The target was a PadR family transcriptional regulator from Armatimonadota.

Target sequence: MIRYLRACCIVRERDNEMAFRSDLDAVLLGALADGPLHGYAIVKSLQKNSNGLLRLGEGQLYPALHKLEQVGFVTATWDQQEGKPSRRIYRLTQAGRDELERQRTTWLKFVKSINSVLKTQ

Starting minibinder sequence: MSEAARRLLRRLERILRERFPGKEPDPDEVLLRIADEIARDPETRRAWRSLSREERREIARRLLRSKGLPEEFVEEPEEYMDELEEED

Co-folded model of the target and the binder:
């Protein structure tokens, strides 16, 4: 969890790439918490909810989604509409929801500890 | 279309052909790949920003057609690229 803050800041300071991959996994699970989304909607949701801090491109988004599919946290299906091209829609599995909750809990404990040390006012 | 617009179109078509060699890829992936290139490469970004809105729409329509996607795909493809270009 400390790596999320460091990876996000360090990656942006050293590279043009987005957040560290393990941190990216957690934010993708979070983006899908309220329901299934197409790829564009995931990117827009993260950008909006992070006030522009999290800007993902195609090269970061889809490898991370593929990884989450492989480990069983996310599923993707084709959203079929008659007479129109299909679009991939992504959703959390139950395992993905459980993992998101674990990530939230771990993150809150970490932030609380850091706030105690920093004596945030 | 202007010569600058035709040159940009040919470049983006090549990038999409290399990234998505099959037919009917996910249109979200295609649009996000185009936005990535515009955001990543300063020369591409300058060329894109130099075009009129009509030229940008025509490029987007031709790129969708090149991948077997309908030109009248209801979401305006330019909206994807403009929203990802937002400053900040």
């Amino acid at each position: 969890m400390i790596r999320y803050l460091r990876a996000c800041c360090i990656v942006r300071e050293r590279d043009n790439e987005m957040a560290f991959r393990s941190d990216l996994d957690a934010v993708l699970l979070g983006a899908l918490a309220d329901g299934p989304l197409h790829g564009y909607a995931i990117v827009k949701s993260l950008q909006k909810n992070s006030n522009g801090l999290l800007r993902l491109g195609e090269g970061q988004l889809y490898p991370a989604l593929h990884k989450l599919e492989q480990v069983g946290f996310v599923t993707a299906t084709w959203d079929q509409q008659e007479g129109k091209p299909s679009r991939r829609i992504y959703r959390l599995t139950q395992a993905g929801r459980d993992e998101l909750e674990r990530q939230r809990t771990t993150w809150l404990k970490f932030v609380k500890s850091i706030n105690s040390v920093l004596k945030t006012q | 279309m202007s010569e600058a617009a035709r040159r940009l179109l040919r470049r983006l078509e090549r990038i999409l052909r290399e990234r998505f060699p099959g037919k009917e890829p996910d249109p979200d992936e295609v649009l996000l790949r185009i936005a990535d290139e515009i955001a990543r490469d300063p020369e591409t970004r300058r060329a894109w920003r130099s075009l009129s809105r009509e030229e940008r729409r025509e490029i987007a329509r031709r790129l969708l057609r090149s991948k077997g996607l309908p030109e009248e795909f209801v979401e305006e493809p330019e909206e994807y690229m403009d929203e990802l270009e937002e400053e900040d």

All structures and all changes in binding described here came from a structure prediction model's confidence in the interface; nothing was measured in a laboratory.

The first step made the substitution Y80F in the starting binder, and predicted binding stayed about the same, so the starting design remained the running best. Binder residue 80 sits in helix 5. Its tyrosine lay against the target's Y40 and hydrogen-bonded to the target's R87. Phenylalanine has no hydroxyl, so that hydrogen bond was gone, and the new ring made only slight contact with Y40. Since the prediction hardly moved, the hydroxyl was probably not carrying much of the modelled interface.

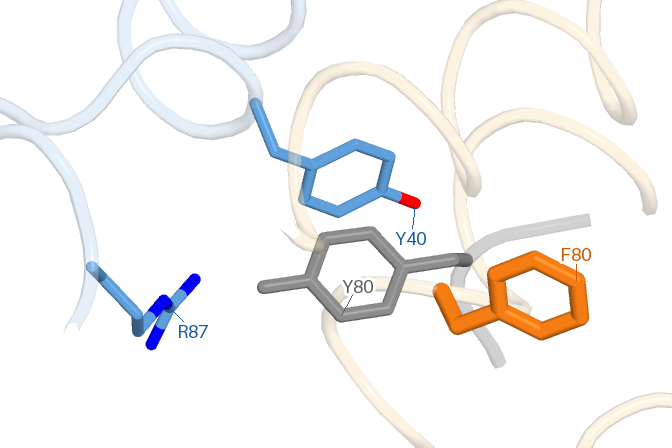
Close-up of Y80F, with the old side chain in gray, the new one in orange and the target's Y40 and R87 in blue. In every panel, a dashed line is a polar contact in that particular model; a bond that most other predictions lack is treated as absent in the text.

The next step was F20M, a substitution in the loop after the binder's first helix. It brought a large predicted loss, and the running best was unchanged. F20 had only grazed the target's E58, and with methionine the model could not settle on a trustworthy placement of the binder, so no new contacts can be read. Methionine is also hydrophobic but lacks the aromatic ring, which may matter here, though so light a contact does not explain so large a drop.

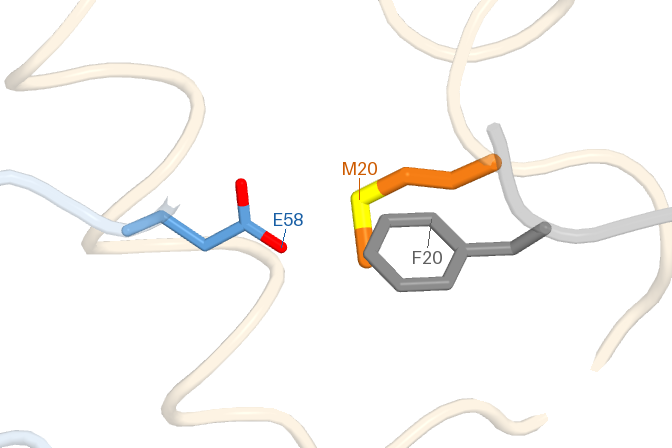
Close-up of F20M, with the old side chain in gray, the new one in orange and the target's E58 in blue.

D28S followed, in helix 2 of the binder, and it was predicted to weaken binding severely; the starting design stayed in place. D28 had rested against the target's Y40 and formed a salt bridge with the target's R87. Serine is small and polar but uncharged, so it could not keep that salt bridge. The model again gave no reliable arrangement for the complex. Losing a negative charge opposite a positive one is the likely reason.

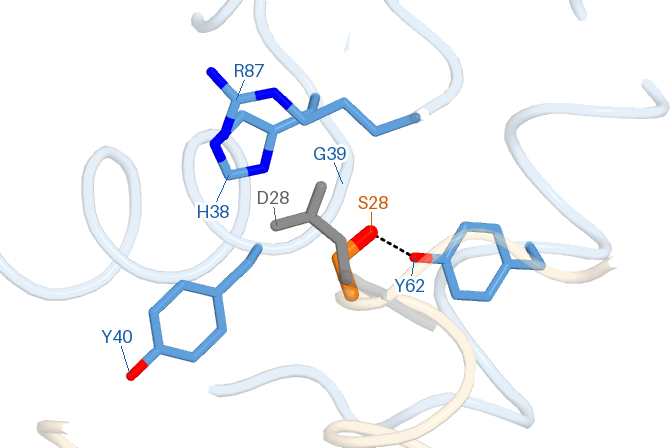
Close-up of D28S, with the old side chain in gray, the new one in orange and the target's H38, G39, Y40, Y62 and R87 in blue.

The step after that returned to position 80 with Y80M, and the predicted binding was level with the running best, which was kept. Methionine still lay against the target's Y40 but gave up the hydrogen bond to R87. Elsewhere, the binder's E83 lost its hydrogen bond to Y40. Together with Y80F, this suggests that a hydrophobic side chain was enough at position 80, with or without a ring.

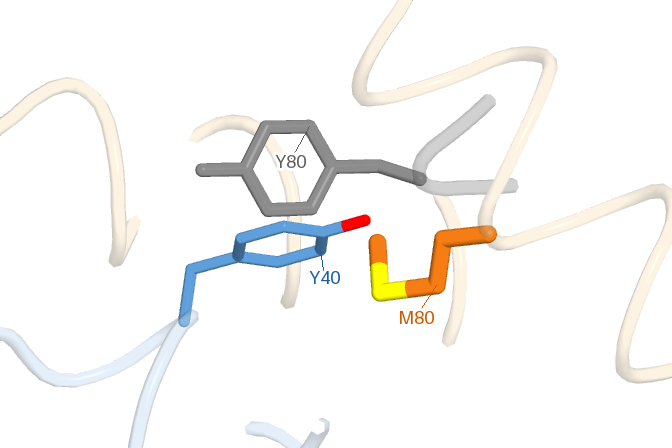
Close-up of Y80M, the old binder laid onto the new pose, with the old side chain in gray, the new one in orange and the target's Y40 in blue.

P77Y, another substitution in helix 5, gave a large predicted gain and became the running best. The proline had made no lasting contact with the target, whereas the new tyrosine lay against the target's Y40. The binder's D26 moved its packing from R88 to R87, and D28 picked up a hydrogen bond to H38. The contacts of L69 with P85 and of E83 with Y40 were lost. A plausible reason for the gain is that a large aromatic side chain now covered Y40, where proline had reached nothing.

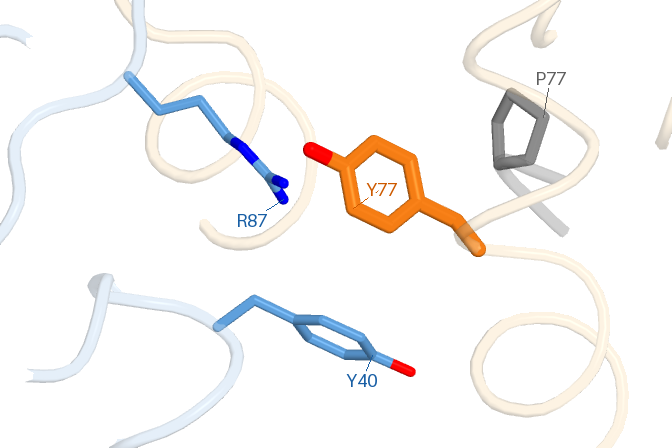
Close-up of P77Y, the old binder laid onto the new pose, with the old side chain in gray, the new one in orange and the target's Y40 and R87 in blue.

The new tyrosine was then exchanged in the substitution Y77H, which was predicted to weaken binding, so the version with Y77 was retained. Histidine no longer held on to the target's Y40. The binder's L31 also came away from Y40, and D28 lost a hydrogen bond to the backbone of the target's G39. Histidine is aromatic too, but it is smaller and more polar than tyrosine, which probably made it a poorer partner for Y40.

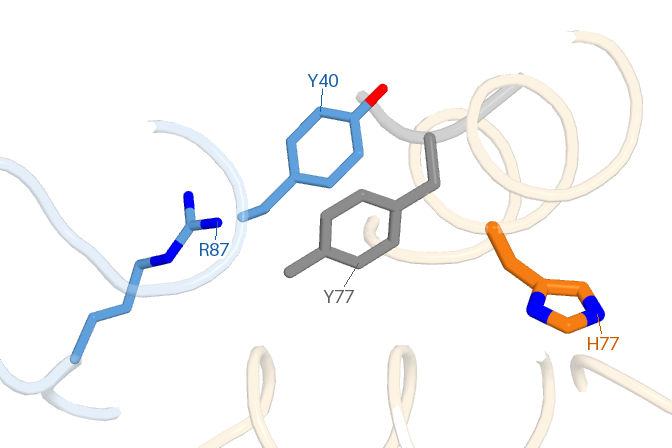
Close-up of Y77H, with the old side chain in gray, the new one in orange and the target's Y40 and R87 in blue.

E29A changed a residue in helix 2, and the outcome was a clear predicted gain that made it part of the running best. E29 had packed against the target's Y62, but its negative charge also sat close to that of the target's E58. Alanine kept the contact with Y62, and its backbone formed a hydrogen bond to that same residue. The improvement probably came from removing the repulsion between two like charges.

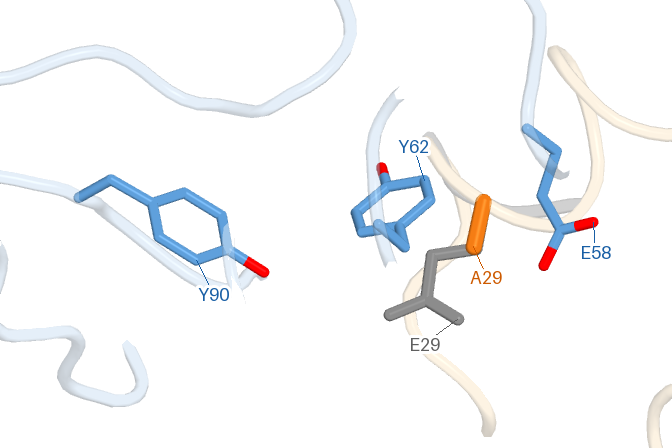
Close-up of E29A, with the old side chain in gray, the new one in orange and the target's E58, Y62 and Y90 in blue.

With A35G, also in helix 2, predicted binding was essentially unchanged, and the running best stood. Neither alanine nor glycine touched the target steadily at this position. Contacts shifted elsewhere: the binder's L32 reached the target's Y40, while Y77 let go of it, and D26 lost its hydrogen bond to the backbone of R88. Removing one small methyl group that faced no target residue seems to have mattered little.

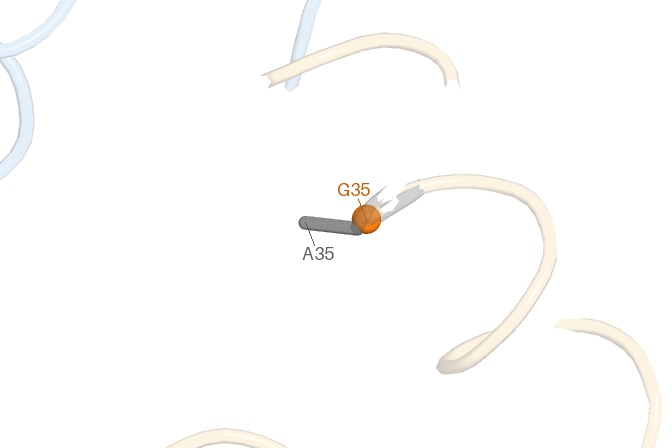
Close-up of A35G, with the old side chain in gray and the new one in orange, and no target residue close enough to be drawn.

Three substitutions were then made together, R19L + P27E + Y80F, and the predicted loss was large, so none was carried forward. R19, in helix 1, had formed a salt bridge with the target's E58; P27, at the start of helix 2, had packed on P85 and R87; and Y80 had lain against Y40 and K44. The model found no dependable pose for the triple variant. Uncharged leucine cannot pair with E58, which may have contributed. Y80F alone had been neutral in the starting design, but the shares of the other two cannot be separated.

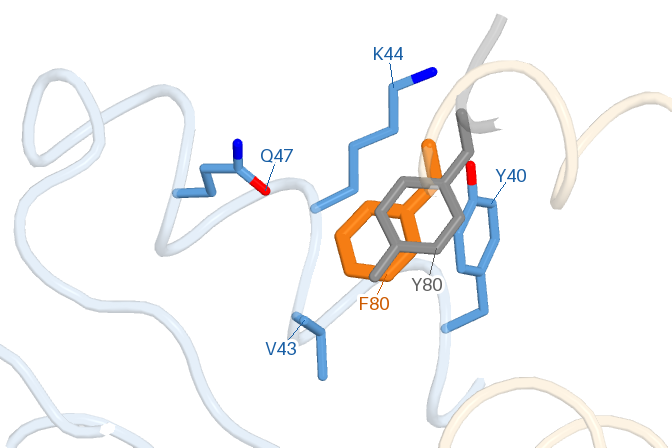
Close-up of Y80F from the triple substitution, with the old side chain in gray, the new one in orange and the target's Y40, V43, K44 and Q47 in blue.

Another combination, L51M + I59V + L69A, was predicted to strengthen binding by a clear margin, and all three entered the running best. Residues 51 and 69 lie in loops and 59 in helix 4. None held a firm contact with the target before or after; L69 had only skimmed P85. Around them, the binder's P25 gained packing on the target's W78, L32 on Y40, and Y80 on V43, while D26 and D28 each lost a hydrogen bond to the target's backbone. The three were never tested apart, so the gain belongs to the set.

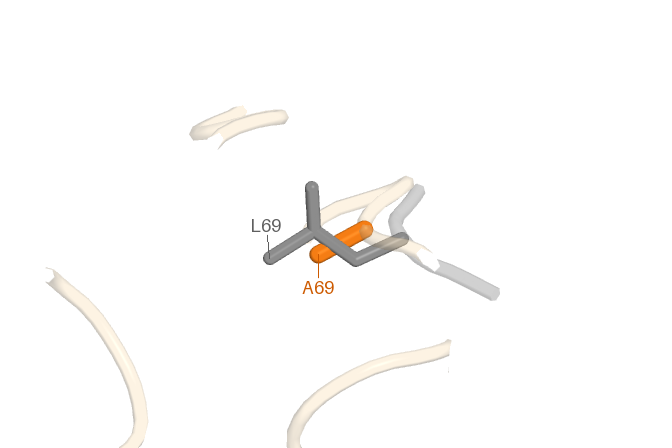
Close-up of L69A from the triple substitution, the old binder laid onto the new pose, with the old side chain in gray and the new one in orange, and no target residue close enough to be drawn.

E13A, in helix 1, came next, with a steep predicted loss, and the running best held. Neither side chain made steady contact with the target. The binder's D28 even gained a hydrogen bond to the target's H38, while P27 lost its packing on R87. These small changes do not account for the size of the drop.

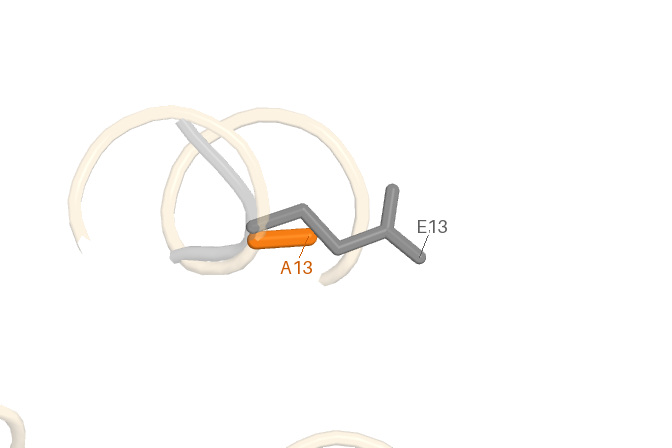
Close-up of E13A, the old binder laid onto the new pose, with the old side chain in gray and the new one in orange, and no target residue close enough to be drawn.

The loop substitution G22Q was likewise expected to weaken binding greatly, and it was not kept. Position 22 stayed clear of the target with either residue. Other binder residues did shift: R19 no longer packed on E58, P25 left W78 and Y80 left V43, while D26 regained a hydrogen bond to the backbone of R88. Glutamine is far bulkier than glycine and may have disturbed the loop, but the contacts alone do not settle it.

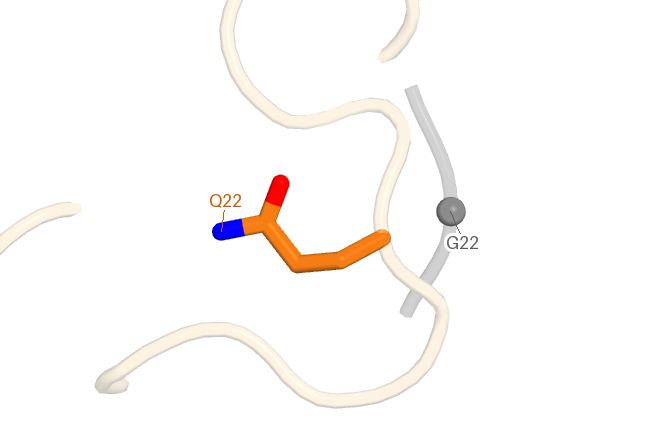
Close-up of G22Q, the old binder laid onto the new pose, with the old side chain in gray and the new one in orange, and no target residue close enough to be drawn.

In the loop before helix 5, E72D produced a large predicted loss, leaving the running best as it was. The negative charge was preserved on a side chain one carbon shorter, and neither version touched the target steadily. Further away, the binder's Y77 lost its packing on Y40, and D36 lost a hydrogen bond to the backbone of G59. Why so mild a substitution should have cost so much is not clear from the contacts.

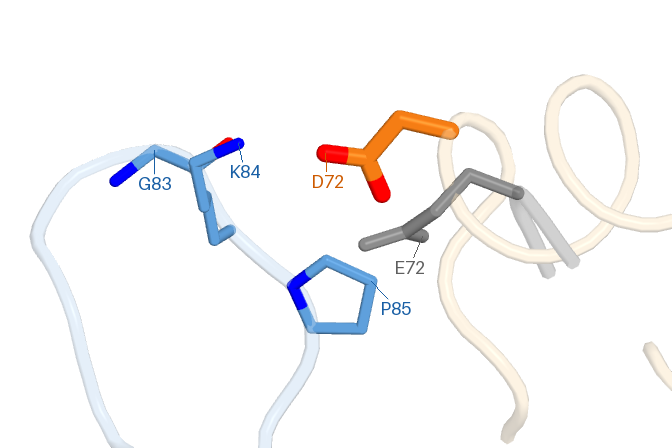
Close-up of E72D, with the old side chain in gray, the new one in orange and the target's G83, K84 and P85 in blue.

F73S, in helix 5, was also predicted to weaken binding heavily, and F73 was retained. The phenylalanine had packed on the target's R87; serine made only a passing contact with P85. D28 gained hydrogen bonds to H38 and to the backbone of G39, but these did not make up for the loss. Replacing a large aromatic side chain with a small polar one probably stripped away much of the packing there.

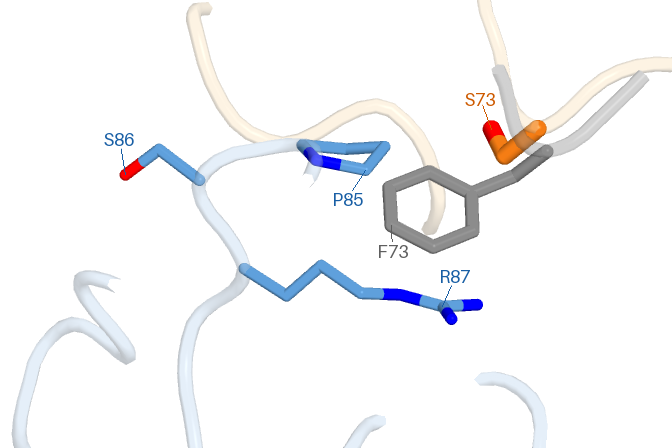
Close-up of F73S, with the old side chain in gray, the new one in orange and the target's P85, S86 and R87 in blue.

The same serine was tried in company, as A47V + S66A + F73S, and again the predicted loss was large and the running best stayed put. Residues 47 and 66, in helices 3 and 4, had no steady contact with the target in either form. S73 now packed on P85, but D28 lost its salt bridge with R87. Since F73S alone had already been very costly, it may account for much of this result; the effects of the other two remain unknown.

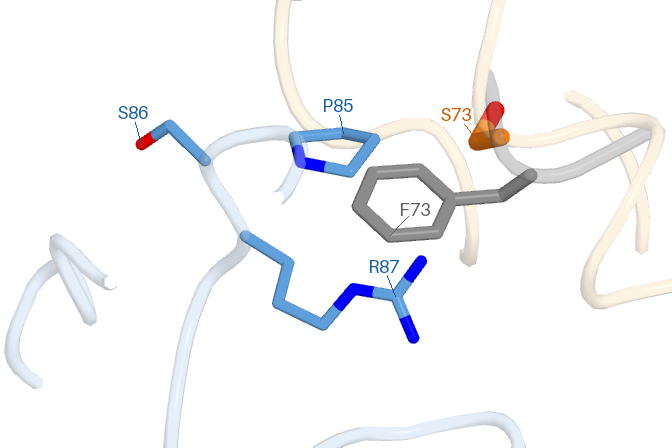
Close-up of F73S from the triple substitution, with the old side chain in gray, the new one in orange and the target's P85, S86 and R87 in blue.

K67M, in helix 4, led to another large predicted loss and was set aside. Neither lysine nor methionine held the target, yet the whole binder shifted in the model. Y77 gained a hydrogen bond to R87, while R19, P25 and Y80 lost their packing on E58, W78 and V43. The substitution removed a positive charge, but the contacts do not show why that should have moved the binder.

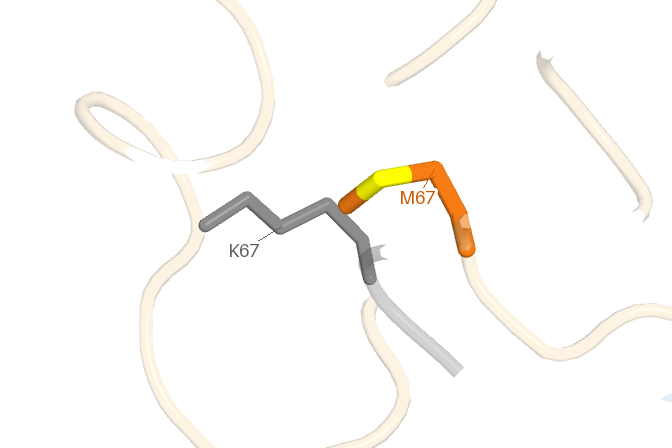
Close-up of K67M, with the old side chain in gray and the new one in orange, and no target residue close enough to be drawn.

The overall best design therefore carried P77Y + E29A + L51M + I59V + L69A, and its predicted binding was far stronger than that of the starting binder.

Final binder sequence: MSEAARRLLRRLERILRERFPGKEPDPDAVLLRIADEIARDPETRRAWRSMSREERREVARRLLRSKGAPEEFVEEYEEYMDELEEED

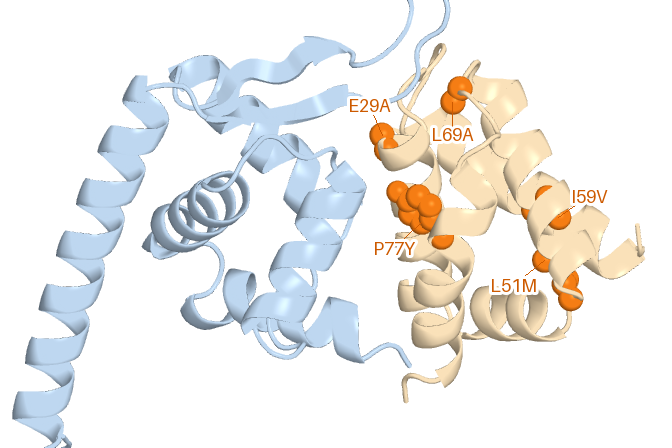
The whole final complex, with the target in pale blue, the binder in pale orange and the side chains that differ from the start shown as orange spheres.

The predictions favored a binder that covered the target's Y40 with hydrophobic and aromatic side chains and met its charges with opposite ones. At position 77, tyrosine was preferred to proline and histidine, although its contact with Y40 also vanished in A35G without a predicted cost. Position 80 was more forgiving: tyrosine, phenylalanine and methionine scored alike when changed alone. Phenylalanine was favored at 73, beside R87, and at 20, near E58, though only serine and methionine were tried in their places.

Around R87, a negative charge at position 28 was favored over serine. Near E58, the predictions favored avoiding a negative charge at 29, where small alanine did better. R19 paired with E58 in the final model, but its worth was tested only within a triple substitution. L32, which packed on Y40, V43 and E58, was never varied.

Positions away from the interface also called for caution. Changes at 13, 22, 67 and 72 were all predicted to be costly without direct contacts to explain it, whereas A35G was tolerated. The set at 51, 59 and 69 helped together, with no evidence of which member mattered.